The target is the rubredoxin-NAD(+) reductase domain protein of Janthinobacterium agaricidamnosum.

Target sequence: MTLVDPNPRPLSALAAPALSLGLTAAWRGRSIALQLNTSASGVHRTPSGMLEVTLGNGEKIDADIVLSAVGLRPAIALAQAAGLSTGRGIIVDQFGQTSVPGIYALGDCAEYASAGGSAVLPYVAPLMTAARAIAATLSGTATAIAFKAEAVIVKTPSYTLALSPPLPGVNGRWSDEHDGERTVSRFIDEQGVLRGFGLSQHTPALRQGLLAALHSKVD

Starting minibinder: SMKLVIILPDESDPGTFVNKTAKFKWKGKTYTVKVFAGSPDPVPSKRDVYLIVVYDEDGKEYEF

Modelled complex:
């Protein structure tokens, strides 16, 4: 199996670099080949009936099967036609209000503000958080949308991860701690505040302890 | 053995998540591929995420 990844390392948006390295080593042990920092520029059927994938770096690889794993993108054409401010989704303020007063957006189509950028959050938990805050605001209690940090669980036979990356645009550094086969990576911002983590060989106690630290106030 | 190529999305788009299940035939057998690289639902049975896995017709993990 070959993975063609335009990113510089596996799970670059989710995993600390040390955990990407651990995942790479685990995949090499399972005969999973990585083609990083490149994309497919073309797919052609050969006279033998096989597929030939041409990569953006000019390399060619043979395949029996090619799977394009296209991600979810917000459908915002109607909002653009209506003159709402958009990026990847419909841009909203801290209350979920669009560029047009009295119009609110949430869910897969909304682009929420964050510290140092914006993000589309196409999952159930952020949707419910936004819905509750907007409902409170519409009922007369101005309530800002406050997202709670969550962990993504990656389960592989030999390398199990719990990942809670910092929000895009947060400045800081990853610091790695190794305890035998376990890696604990912490993202500390310029103010010394924990903004993200990654765990290999995670336990419920370790994961919940780090999540609690993310949810606590700096002082 | 099967030569499977998976083309992953550009993670420079922060709104992009991969959750794909597909079935394909190879040498008269049906396989299921799952690609998942996203935040799990908070429901406990949906927290475990397999990054990339292929199953044979019997639901067993295919080894390349």
């Amino acid at each position: 199996m070959t993975l063609v990844d335009p990113n510089p390392r596996p799970l670059s948006a989710l995993a600390a670099p040390a955990l990407s390295l651990g995942l790479t080593a685990a995949w090499r042990g399972r005969s999973i080949a990585l083609q990083l920092n490149t994309s497919a520029s073309g797919v052609h059927r050969t006279p033998s009936g096989m597929l030939e994938v041409t990569l953006g770096n000019g390399e060619k690889i043979d395949a029996d099967i090619v799977l394009s794993a296209v991600g979810l993108r917000p459908a915002i054409a109607l909002a653009q036609a209506a003159g709402l401010s958009t990026g990847r989704g419909i841009i909203v303020d801290q209350f979920g209000q669009t560029s047009v007063p009295g119009i609110y957006a949430l869910g897969d189509c909304a682009e929420y503000a964050s510290a140092g950028g914006s993000a589309v959050l196409p999952y159930v938990a952020p949707l419910m958080t936004a819905a509750r805050a907007i409902a409170a605001t519409l009922s007369g209690t101005a309530t800002a949308i406050a997202f709670k940090a969550e962990a993504v669980i990656v389960k592989t036979p030999s390398y199990t991860l719990a990942l809670s990356p910092p929000l895009p645009g947060v400045n800081g550094r990853w610091s790695d701690e190794h305890d035998g086969e376990r890696t604990v990576s912490r993202f500390i911002d310029e103010q010394g505040v924990l903004r993200g983590f990654g765990l290999s060989q995670h336990t419920p106690a370790l994961r919940q302890g780090l999540l609690a630290a993310l949810h606590s106030k700096v002082d | 053995s099967m030569k499977l190529v998976i083309i992953l999305p550009d993670e420079s788009d922060p709104g992009t998540f991969v959750n794909k299940t597909a079935k394909f035939k190879w040498k008269g057998k049906t396989y299921t591929v799952k690609v998942f690289a996203g935040s799990p639902d908070p429901v406990p049975s949906k927290r475990d995420v397999y990054l990339i896995v292929v199953y044979d017709e019997d639901g067993k993990e295919y080894e390349f």

All structures and effects on binding described here are computed, not measured.

What happens when the starting binder receives Val5Glu/Gly15Tyr/Asp48Trp?

Prediction: The variant scores far below the parent. It has no reliable modelled placement. In the parent, Val5 lies on the first strand against target Ile61 and Ala63, Gly15 sits in a loop with little contact, and Asp48 forms a salt bridge with target Lys155. Putting a charge against nonpolar residues may be costly, but the three substitutions cannot be separated.

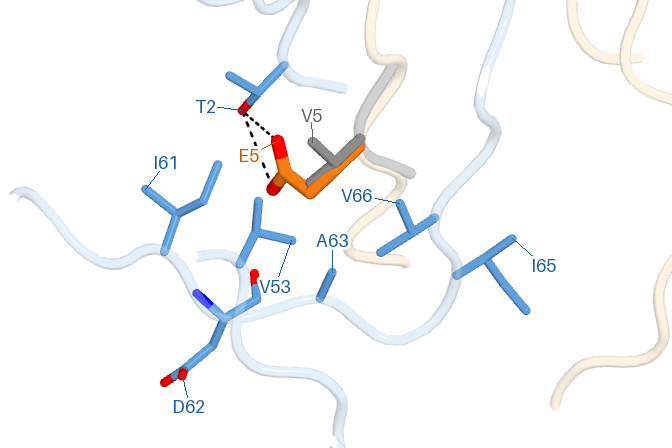
Val5Glu near target Ile61, Ala63 and Ile65, with the old side chain gray, the new one orange and target residues blue. Dashes in these pictures mark polar contacts in a single prediction; the discussion ignores those that don't recur across predictions.

How do the loop substitutions Asp13Asn/Leu51Val fare?

Prediction: Binding is essentially unchanged, and the parent is kept. Neutral Asn13 loses the salt bridges to target Arg73 and Arg88, suggesting they are dispensable. Val51 gives up target Leu11 but keeps Trp27 and adds Val154 and Thr156.

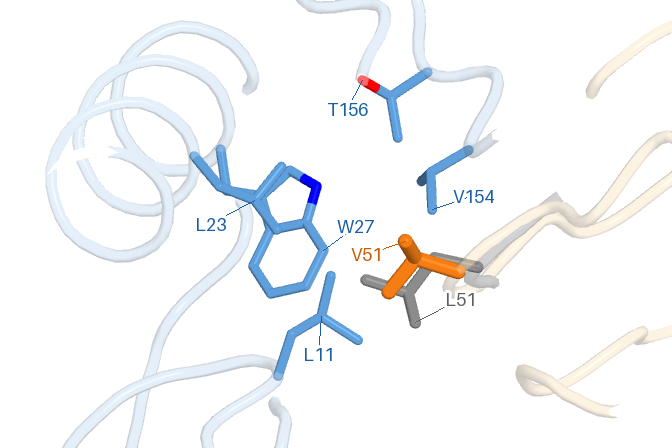
Leu51Val with target Leu11, Trp27, Val154 and Thr156.

What is the effect of Val5Tyr/Val33Met/Asp48Tyr?

Prediction: The combination is severely damaging. No dependable complex emerges. Val33 lay against target Leu67, and Asp48 again loses its charge. Tyrosine may be too large for the space beside target Ile61 and Ala63, although positions 5 and 48 have so far changed only together.

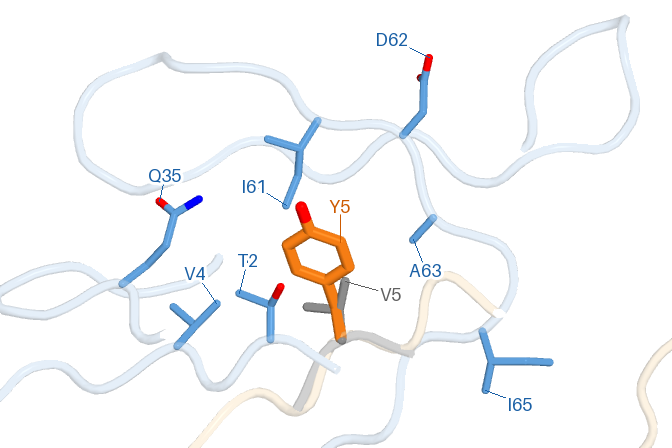
Val5Tyr with target Ile61, Ala63 and Ile65.

Do the conservative substitutions Asp10Glu/Phe24Tyr/Phe64Tyr matter?

Prediction: The calculation disfavors them. The tyrosines keep the phenylalanines' partners, target Ile65 and Met1, but bring hydroxyls to these nonpolar contacts. Glu10 reaches target Pro6, while its loop neighbors Pro9 and Glu11 lose backbone hydrogen bonds to target Asn7. Either effect could contribute.

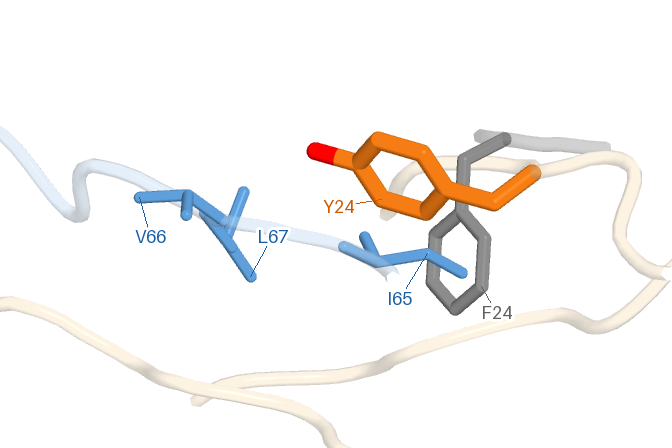
Phe24Tyr with target Ile65, Val66 and Leu67.

How does the binder respond to Val5Ala/Phe17Ile/Lys20Tyr?

Prediction: The substitutions are tolerated, with no clear gain, so the parent stays. Ala5 loses contact with target Ile61 and Ala63 but keeps its backbone hydrogen bonds to Ile65 and Leu67. This suggests that strand pairing matters more here than filling the space. On the second strand, Ile17 retains target Tyr123 but not Pro122, and Tyr20 trades Leu67 and a hydrogen bond to Ser68 for contact with Ala69.

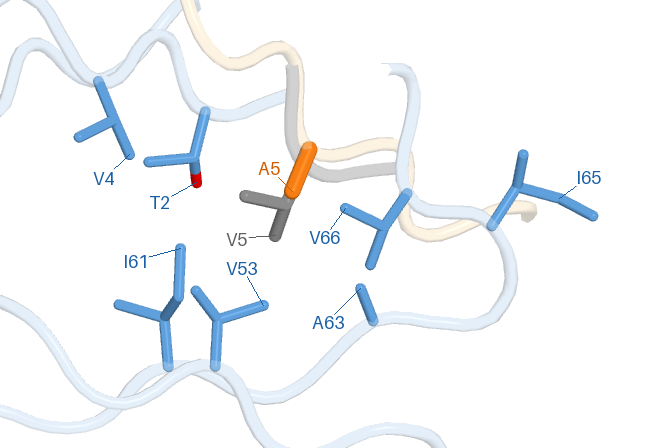
Val5Ala with target Ile61, Ala63 and Ile65.

What follows from Pro9Ala/Pro14Gln/Val18Phe/Phe64Tyr?

Prediction: Binding is reduced. Ala9 meets target Val70 but lacks the proline's backbone hydrogen bond to Asn7, and Gln14 loses target Pro168. Phe18 extends from target Ala69 to Gly71, while Tyr64 stays on Met1. Removing two prolines may loosen the loop, though Phe64Tyr also appeared in an earlier disfavored variant.

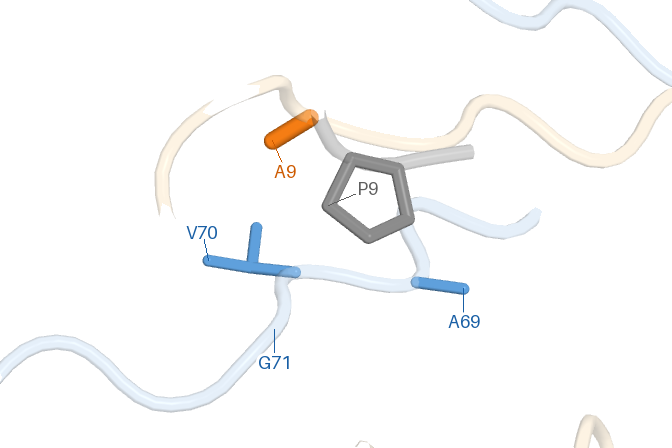
Pro9Ala with target Ala69, Val70 and Gly71.

Where does Phe24Val/Asp48His/Tyr50Leu/Phe64Leu rank?

Prediction: It scores below the parent. On the fourth strand, His48 exchanges the salt bridge to target Lys155 for a backbone hydrogen bond to Ile153, and Leu50 moves from Lys155 to Leu11 and Val154. Val24 and Leu64 still touch target Ile65 and Met1 with smaller side chains. Lost aromatic surface and the shifted strand contacts are both plausible causes.

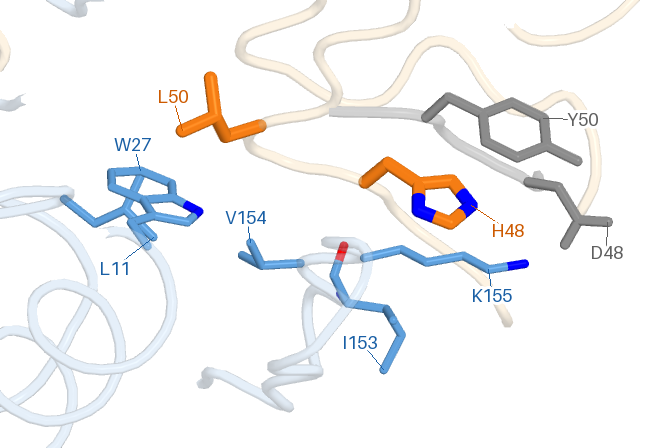
Asp48His/Tyr50Leu with target Leu11, Ile153, Val154 and Lys155.

What do the small polar residues of Asp13Ser/Leu51Thr do?

Prediction: The variant scores level with the parent, which is retained. Ser13, like asparagine, forgoes the salt bridges to target Arg73 and Arg88. Thr51 keeps target Leu11 and Trp27, adds Val154 and makes a backbone hydrogen bond to Lys155. Position 51 appears to accept compact, branched side chains.

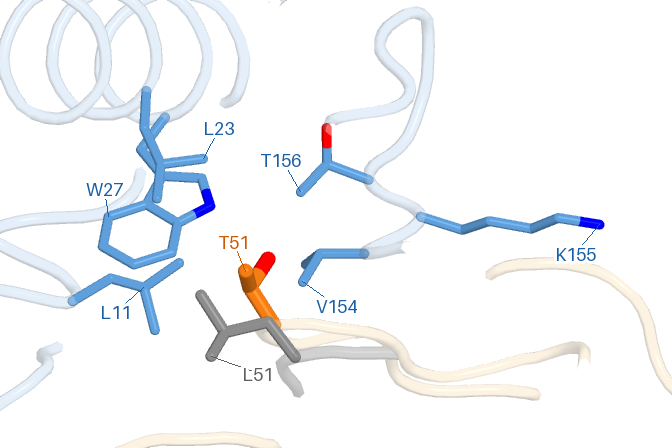
Leu51Thr with target Leu11, Trp27, Val154 and Lys155.

How is Leu4Ala/Val5Tyr/Ser39Gly/Leu51Gln judged?

Prediction: It greatly diminishes binding. The complex cannot be modelled with any certainty. Leu4 had covered target Met1 and Ile65, Leu51 had met Leu11 and Trp27, and Ser39 only grazed Tyr123. Asp48 is intact this time, which strengthens the suspicion that large side chains at position 5 disrupt strand pairing.

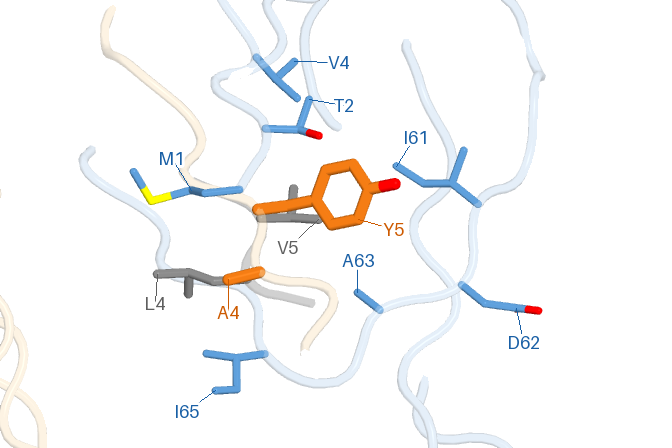
Val5Tyr/Leu4Ala with target Met1, Ile61, Ala63 and Ile65.

What comes of trimming side chains with Ile6Ala/Leu8Ala/Ile52Val/Phe64Ile?

Prediction: The set is damaging. Ala6 keeps its backbone pairing but loses side-chain contact with target Met1, Leu3 and Leu67, a likely hydrophobic cost. Ala8 preserves the leucine's contacts, Val52 swaps target Leu3 for Leu67, and Ile64 adds a backbone hydrogen bond to Met1.

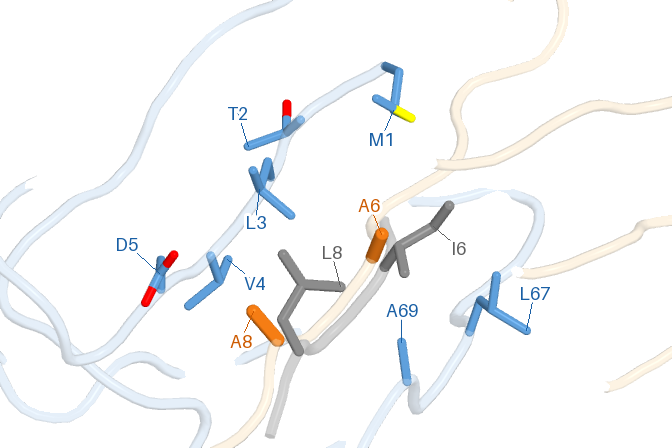
Ile6Ala/Leu8Ala with target Met1, Leu3, Asp5 and Leu67.

What does Pro42Arg/Tyr50Gln do to the complex?

Prediction: Binding is improved, and this variant becomes the parent. Pro42, in the binder's helix, had no consistent partner, whereas Arg42 forms a salt bridge with target Asp108 and a hydrogen bond to its backbone. Gln50 largely withdraws from target Lys155, and binder Phe36 gains Leu11 and Leu14. The arginine is the likelier contributor, though it was not tested alone.

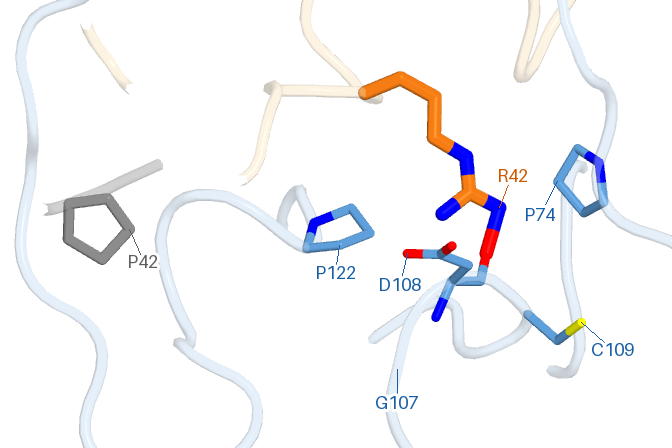
Pro42Arg with target Gly107, Asp108 and Cys109.

How does this parent take Ile6Ala/Pro40Lys?

Prediction: The pair is disfavored by the calculation. Ala6 again loses target Leu3 and Leu67. In the helix, Pro40 rested against target Ala13 and Leu14, but Lys40 only brushes Val124. Both substitutions remove nonpolar contact, which probably explains the decline.

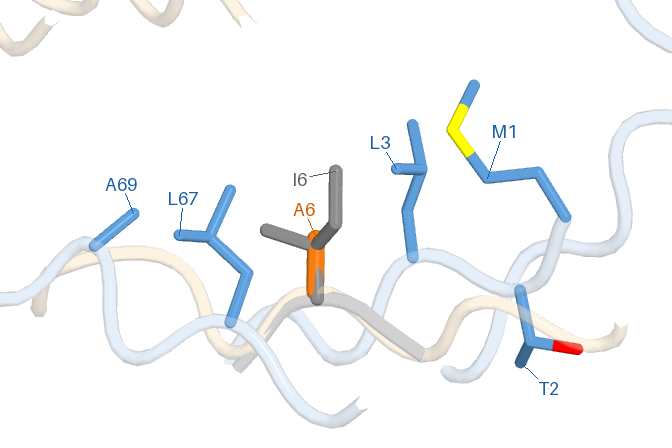
Ile6Ala with target Met1, Leu3 and Leu67.

What results from Asp41Trp/Ile52Trp/Tyr55Ser?

Prediction: The variant scores below the parent. Trp41 remains as marginal to the interface as the aspartate, and position 55 has no lasting contact before or after. Trp52 adds target Trp27 to Met1 and Leu3, but binder Phe36 loses target Leu11 and binder Glu61 loses its salt bridge to Arg30. The added bulk may displace neighboring contacts.

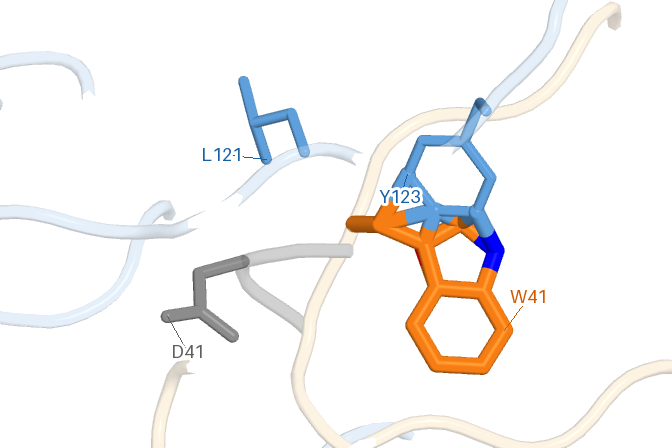
Asp41Trp with target Leu121 and Tyr123.

What is the outcome of Val43Ala/Pro44Leu/Ile52Ala?

Prediction: The substitutions boost binding and are carried forward. Pro44 made no regular contact, while Leu44 settles among target Tyr123, Ala151, Val152 and Pro165. Leucine suits this largely nonpolar patch and is generally a better helix former than proline. Ala43 shifts from target Tyr123 to Leu14, and Ala52 still reaches Met1 and Leu3. The gain belongs to the three together.

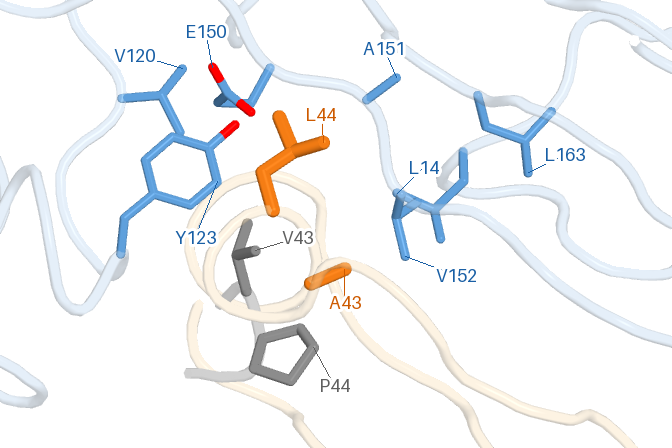
Pro44Leu/Val43Ala with target Leu14, Tyr123, Ala151 and Val152.

How does Met2Val/Leu44Pro/Phe64Ile compare with that parent?

Prediction: Binding is sharply reduced. No trustworthy arrangement is found. Met2 hardly met target Asp64, and Phe64 lay against Met1. Restoring Pro44 removes the leucine that filled the patch around target Val152, but earlier parents docked with proline there, so the other substitutions or their context probably contribute.

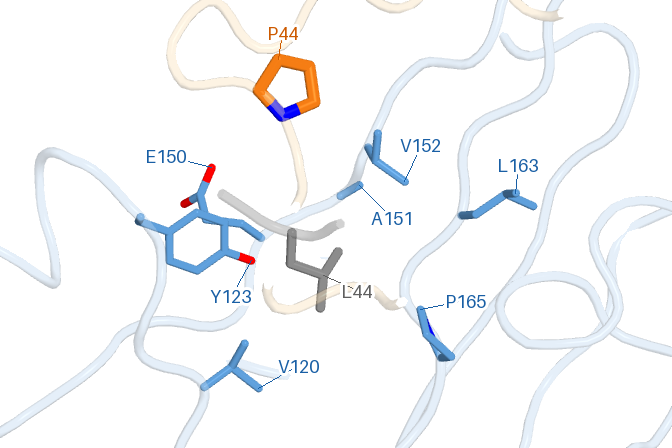
Leu44Pro with target Tyr123, Ala151, Val152 and Pro165.

What changes with Ile7Phe/Asp41Ser/Asp48Thr/Gln50Tyr?

Prediction: The combination is advantageous and becomes the parent. Phe7 keeps the isoleucine's strand pairing and its contacts with target Ala40 and Val66, and also reaches Val4, Val43, Val53 and Ser68, apparently filling a hydrophobic pocket more fully. Ser41 hydrogen-bonds to target Asp108 and Leu127, where the aspartate had only skimmed Pro122. Removing a negative charge may ease the approach to Asp108. Asp48 had already lost its salt bridge, and Thr48 now lies against target Ile153 and Lys155, while the restored Tyr50 touches Lys155 as glutamine did. No single substitution can take the credit.

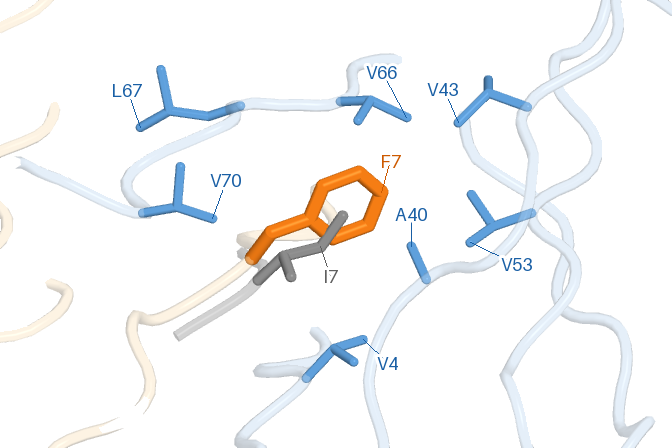
Ile7Phe with target Val4, Ala40, Val43, Val53 and Val66.

What difference does Glu11His/Phe36Tyr make?

Prediction: Binding is about the same, so neither substitution is kept. His11 removes a negative charge near target Asp5 but loses a hydrogen bond to the Ala13 backbone, and these effects may cancel. Tyr36 contacts target Leu14 just as phenylalanine did.

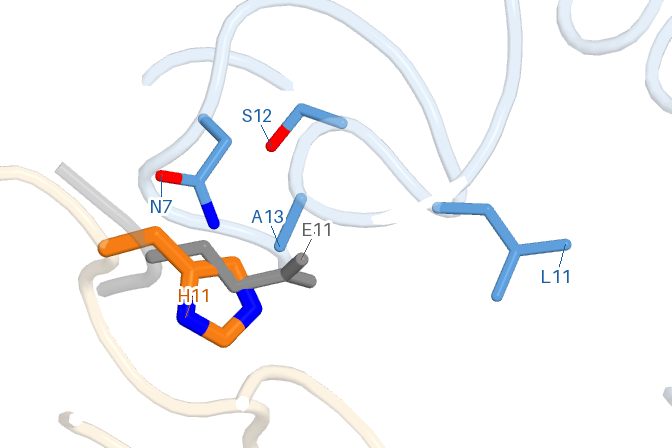
Glu11His with target Asn7, Leu11, Ser12 and Ala13.

The best design carries Ile7Phe/Asp41Ser/Pro42Arg/Val43Ala/Pro44Leu/Asp48Thr/Ile52Ala. It scores far above the start, and its modelled interface is well defined.

Final sequence: SMKLVIFLPDESDPGTFVNKTAKFKWKGKTYTVKVFAGSPSRALSKRTVYLAVVYDEDGKEYEF

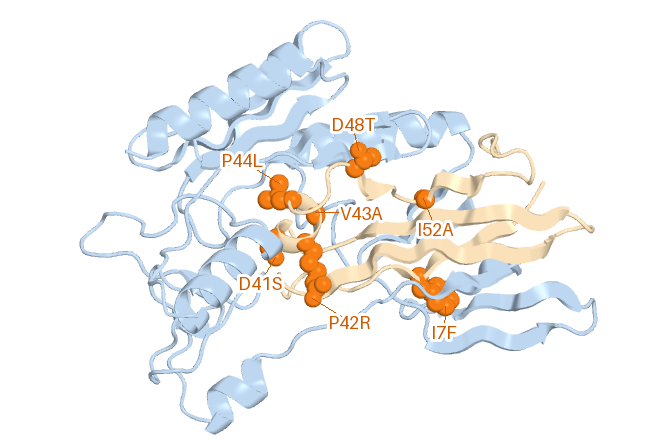
The final complex, with the target pale blue, the binder pale orange and side chains that differ from the start as orange spheres.

The predictions favor a binder whose first strand, residues 3 to 8, pairs with target Thr2 to Val4 on one side and Asp64 to Ala69 on the other. Along it they favor valine or alanine at 5, a substantial hydrophobic residue at 6 and phenylalanine at 7. Binder residues 47 to 51 add backbone pairing with target Ile153 and Lys155, with threonine suiting 48, leucine, valine or threonine accepted at 51, and alanine sufficient at the adjacent position 52.

In the helix, the favored arrangement is Pro40 and Ala43 against target Leu14, a small neutral hydrogen-bonding residue at 41 facing Asp108, and leucine at 44 beside Val152 and Pro165. Arg42 is retained, but it ends up against target Leu127 without its salt bridge, so its charge may not be essential. The charge at binder position 13 also appears optional.

The calculations argue against glutamate or tyrosine at 5, alanine at 6, and returning proline to 44. Large aromatics at 41, 48 or 52 and replacements of Phe64 likewise appeared only in disfavored variants. Each came with other substitutions, so these warnings are inferences from combinations.